# Nanobody replacements at a helical site on a tetratricopeptide repeat protein

A single tryptophan stood out among the aliphatic and charged side chains of a largely helical site on the target, a tetratricopeptide repeat protein from Flavobacteriales. The binder was a nanobody. All structures and binding outcomes here were computed, and none was measured experimentally.

Target: MQDVENLFLEVGKAIDERDLSGAKDLLEEILSIDPGYGRAHNHLGWIYETKIKDFERAKRHYELAIKFCKGTYPVAYVNYGYLLIEFGQLEEAEKVIDEGLKVKGADKATLYYQKGKIAEHRQNYVEALKTYQQSQKMNFNKDFHAMLLNEIERVQSKMSFWDKLRVKF

Starting binder: EVQLQESGGGLVQAGGSLRLSCAASGSIFGFYRMGWYRQAPGKQREVVAVIEVGDITEYVDSVKGRFTISRDNAKNTVYLQMNSLKPEDTAVYYCNVLRMTGRLTSEWGKGTLVTVSS

Structure prediction before any mutation:
């Protein structure tokens, strides 16, 4: 709908201006017109997660974003993956990340980073190291690269003698 | 952080065309939204055109049919093709990228001046 598209342009502007309250109002207006506007669900989930701290609503909106975008919106998978890992829902996170990796235009460096976080949370430090290194090979962002080096160093500091032997051999 | 640099602005006669480019210092792959804004003297900055992941494009009504946004992820560049320019299009044009994965990241270019003469 043409009016919904114009409202969504204004959401982006509001976020750029750090007016997240205004962005939320616009997103709710969009959803009152078109409850199936998947990208609006992603943005509302993000606001609930990061500003309002209503994680159950954030989770539901990310799920709706994936559903209404018919699995084609890679941003929702990354956001949902972060939320699930934060709250220790590792099996669900792994499923979401694996689905996200199949999406055209997926941010594979970030999704592999998330897989590394899951492995680290499970104390599988050999797998975590290998997965972070895979993420780094796919990455073209200098700030993300520096962050990954810190993650790799942290994981290496947690590896046992036997873990270090397994990587070497 | 990604740094953005616009180019392609200048003086053009009404009815003419310009192509703006926005080169990023790093990968634009994975940014949710990239766009062009403009600010005329004494006016608020307004959105002109946006392109999202999946090559979904949106335009403000005043430029529909005249402007085209596109991107080239391999070159880390966003473009704005501006045709049938009008004096009302005179403004400083800014490139913007937005990332909403985890921390909010919004980066702006320094702007490029477009002047459309009668």
């Amino acid at each position: 709908m043409q009016d919904v598209e114009n409202l969504f342009l204004e959401v982006g502007k509001a976020i750029d201006e750090r007016d997240l309250s205004g962005a939320k109002d616009l997103l709710e207006e969009i959803l009152s017109i078109d409850p199936g506007y998947g990208r609006a669900h992603n943005h509302l989930g993000w606001i609930y997660e990061t500003k309002i701290k209503d994680f159950e609503r954030a989770k539901r909106h990310y799920e709706l974003a994936i559903k209404f975008c018919k699995g084609t919106y890679p941003v929702a998978y990354v956001n949902y993956g972060y939320l699930l890992i934060e709250f220790g829902q590792l099996e669900e996170a792994e499923k979401v990340i694996d689905e996200g990796l199949k999406v055209k235009g997926a941010d594979k460096a970030t999704l592999y980073y998330q897989k590394g976080k899951i492995a680290e949370h499970r104390q599988n430090y050999v797998e975590a190291l290998k997965t972070y290194q895979q993420s780094q090979k796919m990455n073209f962002n200098k700030d993300f690269h520096a962050m990954l080096l810190n993650e790799i160093e942290r994981v290496q500091s947690k590896m046992s003698f036997w873990d270090k032997l397994r990587v070497k051999f | 952080e990604v740094q953005l640099q616009e180019s392609g602005g200048g003086l053009v006669q009404a009815g003419g065309s310009l192509r703006l480019s926005c080169a990023a210092s790093g990968s634009i792959f994975g940014f949710y939204r990239m766009g062009w804004y403009r600010q005329a003297p004494g006016k608020q900055r307004e959105v002109v055109a946006v392109i999202e992941v999946g090559d979904i494009t949106e335009y403000v009504d005043s430029v529909k049919g005249r402007f085209t946004i596109s991107r080239d992820n391999a070159k880390n560049t966003v473009y704005l093709q501006m045709n049938s320019l009008k004096p009302e299009d005179t403004a400083v044009y800014y490139c913007n990228v937005l990332r909403m994965t985890g921390r909010l990241t919004s980066e702006w270019g320094k702007g490029t001046l477009v002047t459309v003469s009668s």

Numbering is sequential along each chain, not by an antibody scheme. Each variant was made from, and compared with, the best design so far, called the incumbent.

## Glutamate 58 to aspartate

Binder Glu58, in CDR2, formed a salt bridge with target Arg39 and a hydrogen bond with target Tyr37, but lay near target Glu5. Aspartate yielded a binder predicted to grip more firmly, and it became the incumbent.

Asp58 kept the bridge and packed against target Leu9. Elsewhere, binder Asp61 gained a hydrogen bond to target Asn6, while binder Ser106 lost one to target Asp16. The shorter acid probably eased repulsion from Glu5.

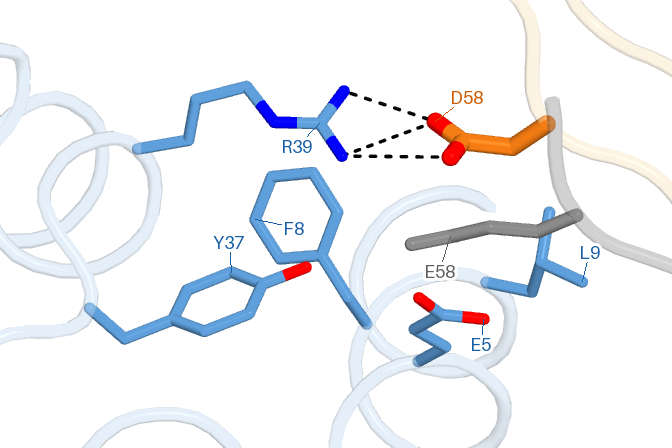
Glutamate 58 to aspartate, with the old side chain gray, the new one orange, and target Glu5, Leu9, Tyr37 and Arg39 blue. Each close-up shows one of several predicted models, with close polar atoms joined by dashes; the text counts only contacts that most of the models share.

## Valine 53 to threonine

Binder Val53, in CDR2, rested against target Pro74. Threonine was neutral for predicted binding and was not kept. It only grazed target Pro74, Val75 and Gly105, suggesting that close packing here mattered little.

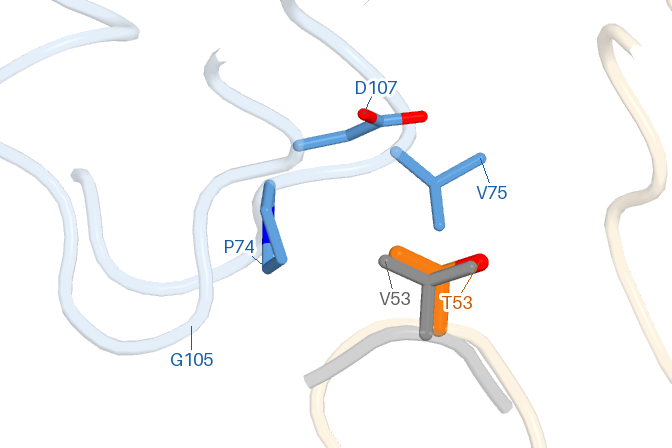
Valine 53 to threonine, with target Pro74, Val75 and Gly105.

## Aspartate 58 to tryptophan

Binder Asp58 contacted target Leu9 and Arg39. The tryptophan variant was predicted to bind far less tightly than the incumbent. It could not be placed reliably on the target, plausibly because a bulky, neutral ring had displaced Arg39's charged partner.

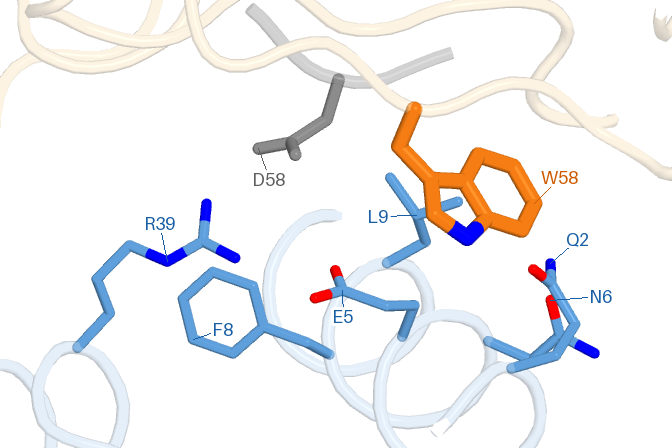
Aspartate 58 to tryptophan, with target Glu5, Leu9 and Arg39.

## Arginine 33 to leucine

Binder Arg33, in CDR1, formed a salt bridge with target Asp16. Leucine gave a far weaker predicted grip and was discarded. No dependable binding geometry emerged. The charge was gone, but the cause may instead have been a branched hydrophobic group fitting poorly near the acid.

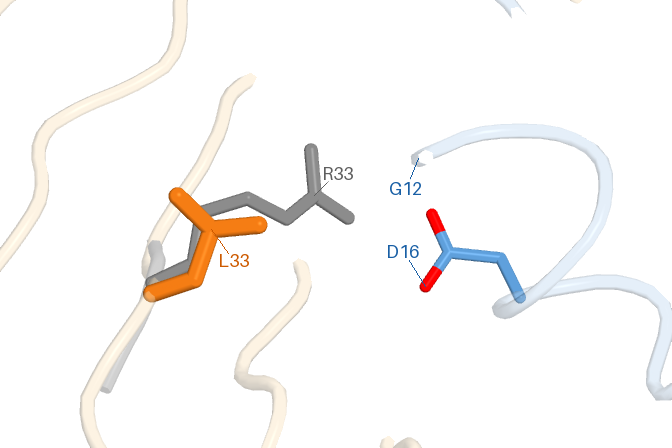
Arginine 33 to leucine, with target Gly12 and Asp16.

## Asparagine 96 to glycine

Binder Asn96, at the base of CDR3, lightly touched target Asp16. Glycine was a setback for predicted binding. It made no lasting contact, and packing on target Lys13 passed from binder Tyr37 to Val47. Removing the side chain may have loosened the loop's support near Asp16.

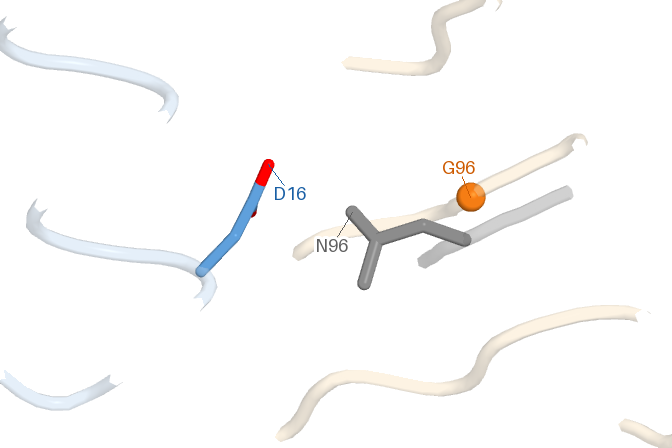
Asparagine 96 to glycine, with target Asp16.

## Serine 27 to phenylalanine

Binder Ser27, in CDR1, lay against target Asp143. The phenylalanine variant was predicted to bind about as tightly as the incumbent, which stayed.

The ring merely brushed target Asn141, apparently finding no pocket. Hydrogen bonds appeared from the binder's Met100 backbone to target Asn79 and from binder Ser106 to target Asp16, without evident benefit.

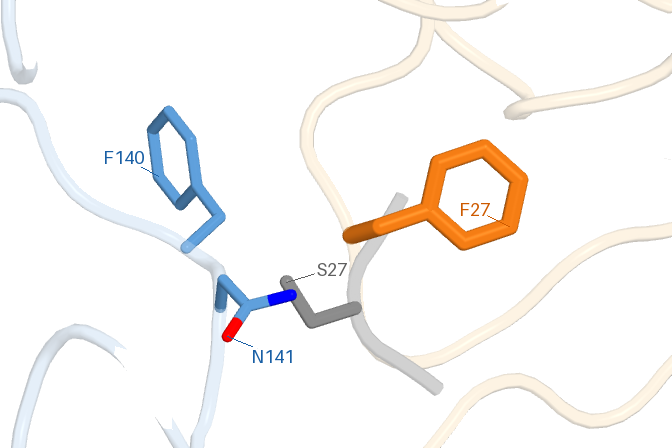
Serine 27 to phenylalanine, with target Phe140 and Asn141 and the old binder laid onto the new pose.

## Serine 106 to isoleucine

Binder Ser106, in CDR3, made only glancing contact with target Asp16 and Arg18. Isoleucine gave a firmer predicted grip and was carried forward.

Ile106 packed against both residues, and binder Asn96 gained a hydrogen bond to Asp16. Charged residues also offer nonpolar carbons, which the larger side chain probably covered better.

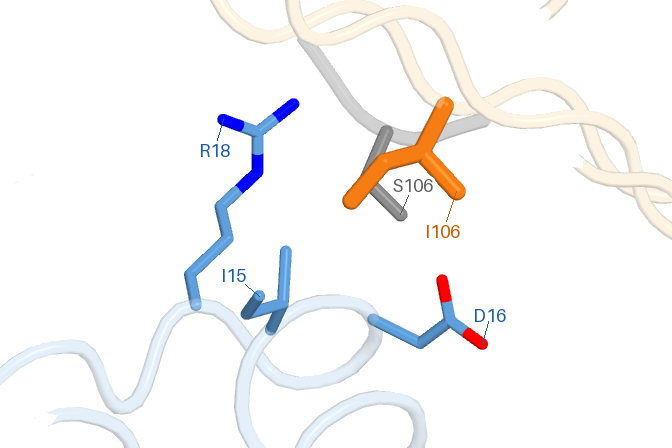
Serine 106 to isoleucine, with target Ile15, Asp16 and Arg18.

## Valine 53 to threonine, with Ile106 present

Binder Val53 still sat on target Pro74. Introduced into this incumbent, threonine was neutral for predicted binding and was set aside.

Thr53 preserved the packing, likely because it resembles valine in shape. Binder Ser27 added a hydrogen bond to target Asn141, and binder Phe29 packed on target Asp107.

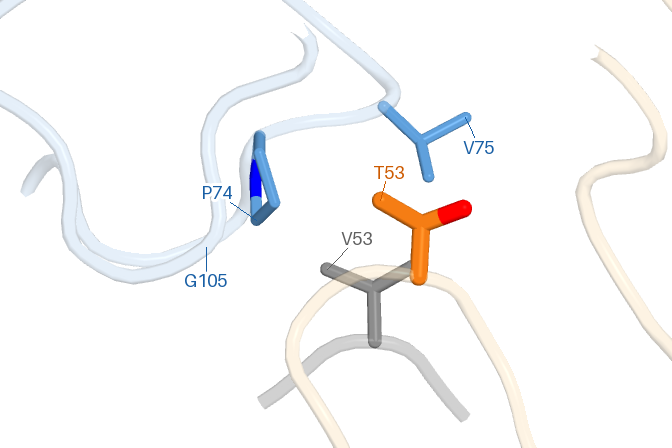
Valine 53 to threonine, with target Pro74, Val75 and Gly105.

## Asparagine 96 to tyrosine

Binder Asn96 now hydrogen-bonded to target Asp16. The tyrosine variant was predicted to bind much less tightly than the incumbent.

Tyr96 both bonded to Asp16 and packed against it. However, binder Tyr37, Glu52 and Ile106 lost their contacts with target Lys13, Arg39 and Arg18, respectively. The ring may have wedged the surfaces apart.

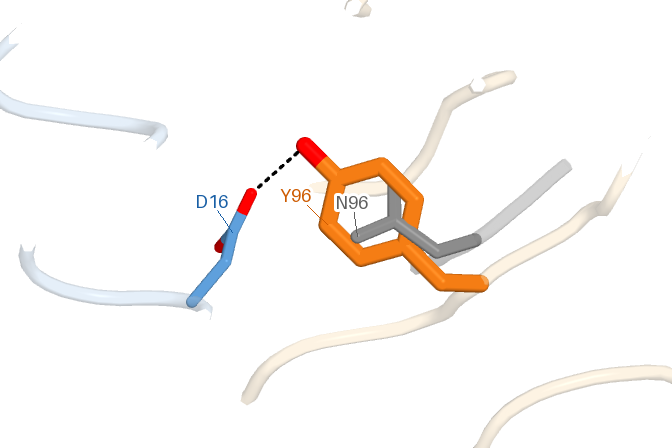
Asparagine 96 to tyrosine, with target Asp16.

## Arginine 33 to methionine

Binder Arg33 packed on target Gly12 and paired with target Asp16. Methionine gave a weaker predicted grip and was dropped. It lost both contacts and just reached target His43. Like leucine, it may have brought unhelpful hydrophobic bulk to a polar spot.

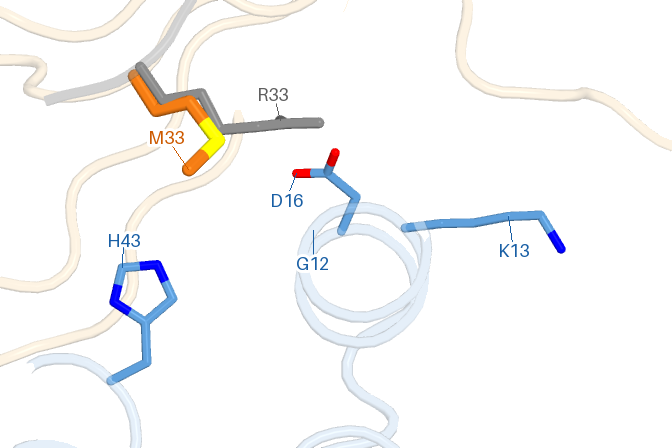
Arginine 33 to methionine, with target Gly12, Asp16 and His43.

## Tyrosine 59 to arginine

Binder Tyr59, in CDR2, skimmed target Leu9. Arginine was neutral for predicted binding and was not adopted. Its contact was equally faint, suggesting a peripheral position, although the binder's Met100 backbone gained a hydrogen bond to target Asn79.

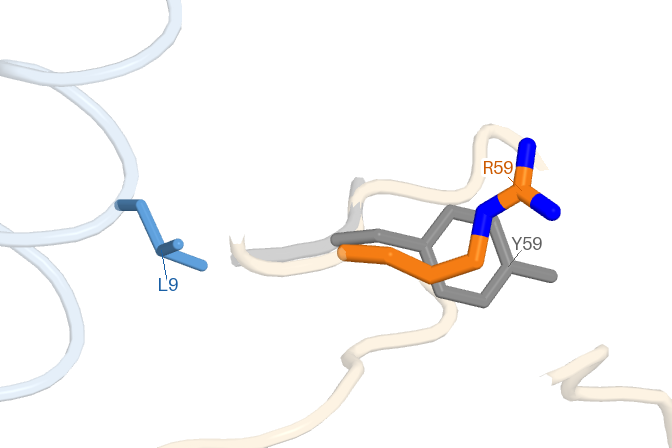
Tyrosine 59 to arginine, with target Leu9.

## Leucine 104 to valine

Binder Leu104, in CDR3, packed against target Arg18 and Trp46. The valine variant was predicted to bind less tightly than the incumbent.

Val104 retained only Trp46. Binder Met100 also lost target Ile15, and binder Gly102 lost its backbone hydrogen bond to Trp46. Leucine's extra reach probably helped seat the whole loop.

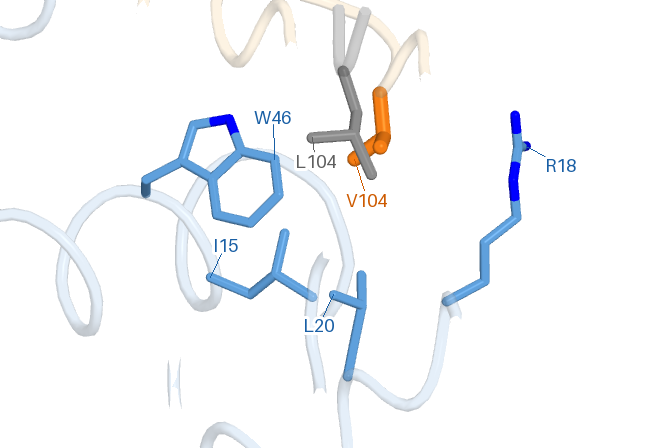
Leucine 104 to valine, with target Ile15, Arg18 and Trp46.

## Phenylalanine 29 to histidine

Binder Phe29, in CDR1, loosely met target Ala106 and Asp107. Histidine left the predicted grip about as firm and was not kept.

His29 packed on target Phe140, binder Ser27 bonded to the Phe140 backbone, and the binder's Arg45 backbone bonded to target Lys13. This edge of the interface seemed able to rearrange at little cost.

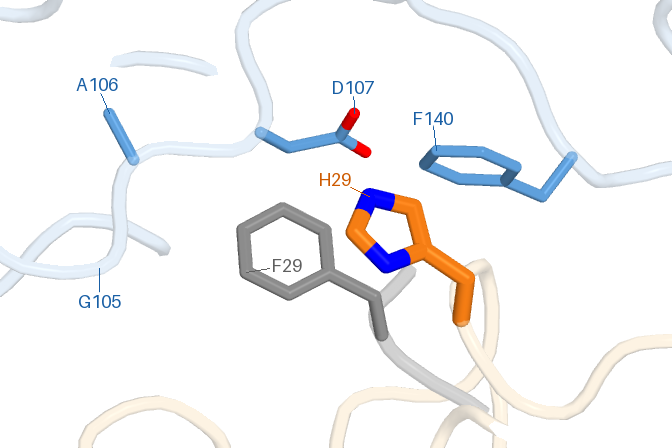
Phenylalanine 29 to histidine, with target Ala106, Asp107 and Phe140.

## Glutamate 52 to arginine

Binder Glu52, in CDR2, formed a salt bridge with target Arg39. Arginine was a large setback for predicted binding. The variant had no reliable placement, probably because the reversal turned attraction to Arg39 into repulsion.

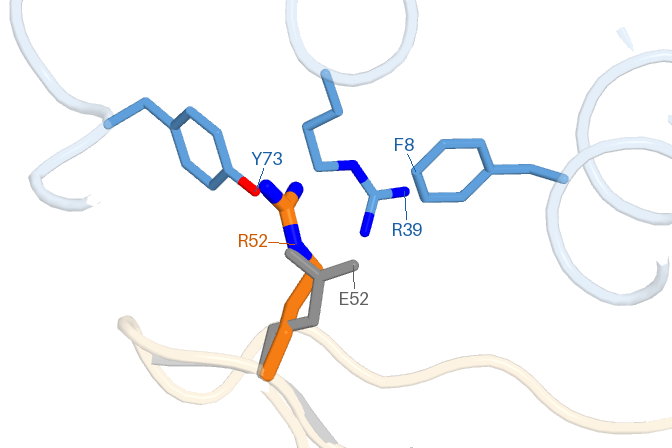
Glutamate 52 to arginine, with target Phe8, Arg39 and Tyr73 and the variant laid onto the earlier design's pose.

## Tyrosine 32 to asparagine

Binder Tyr32, in CDR1, had initially touched target His43 and Val75 but held no stable contact in the incumbent. The asparagine variant was predicted to bind more tightly and became the incumbent. Asn32 packed against Val75, perhaps fitting where the ring could not settle.

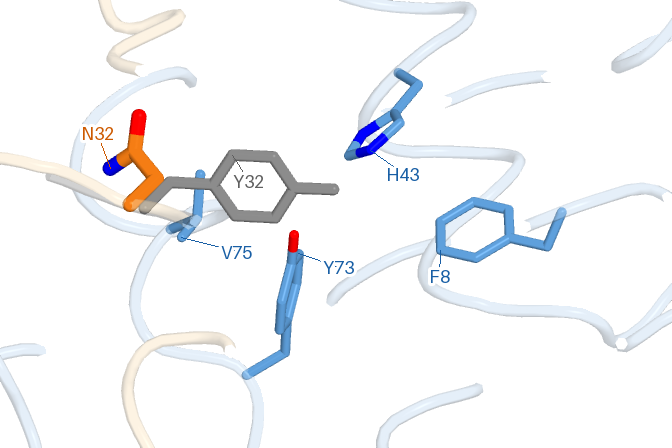
Tyrosine 32 to asparagine, with target His43, Tyr73 and Val75.

## Arginine 33 to alanine

Binder Arg33 still paired with target Asp16. Alanine gave a predicted grip about as firm as the incumbent's, and arginine stayed.

Ala33 made no persistent contact, so the bridge appeared dispensable here. Leucine and methionine may have suffered more from bulk than from lost charge, although they were tested without Asn32.

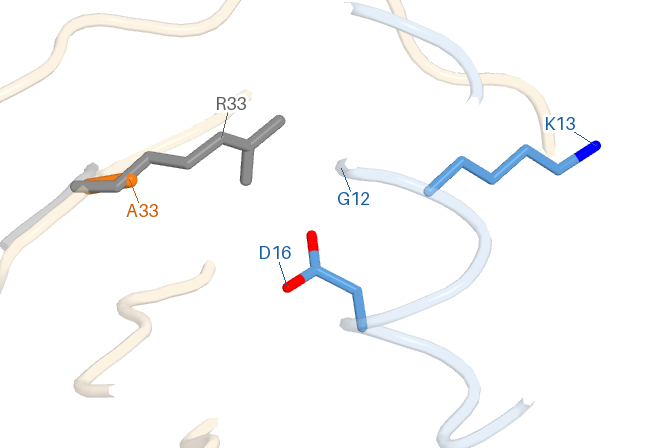
Arginine 33 to alanine, with target Gly12, Lys13 and Asp16.

## Final design

The best design combined glutamate 58 to aspartate, serine 106 to isoleucine and tyrosine 32 to asparagine. It was predicted to bind far better than the starting binder, with a confidently modelled interface.

Final binder: EVQLQESGGGLVQAGGSLRLSCAASGSIFGFNRMGWYRQAPGKQREVVAVIEVGDITDYVDSVKGRFTISRDNAKNTVYLQMNSLKPEDTAVYYCNVLRMTGRLTIEWGKGTLVTVSS

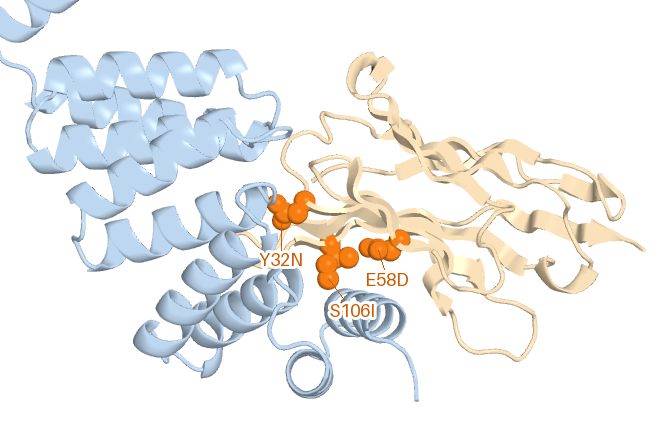
The final complex, with the target pale blue, the binder pale orange, and side chains differing from the start as orange spheres.

## What the predictions favored

Near target Arg39, the predictions favored acids: glutamate at binder position 52 and the shorter aspartate at 58. Around target Ile15, Arg18 and Trp46, they favored hydrophobic side chains with enough reach, namely binder Leu104 and Ile106, alongside the unvaried Met100. Compact amides suited binder position 96, facing target Asp16, and position 32, facing target Val75.

Binder positions 27, 29, 53 and 59 tolerated the replacements tried, and position 33 accepted arginine or, with Asn32 present, alanine. The predictions argued against a positive charge at 52, large rings at 58 or 96, glycine at 96, a shorter side chain at 104, and sizeable hydrophobic groups at 33.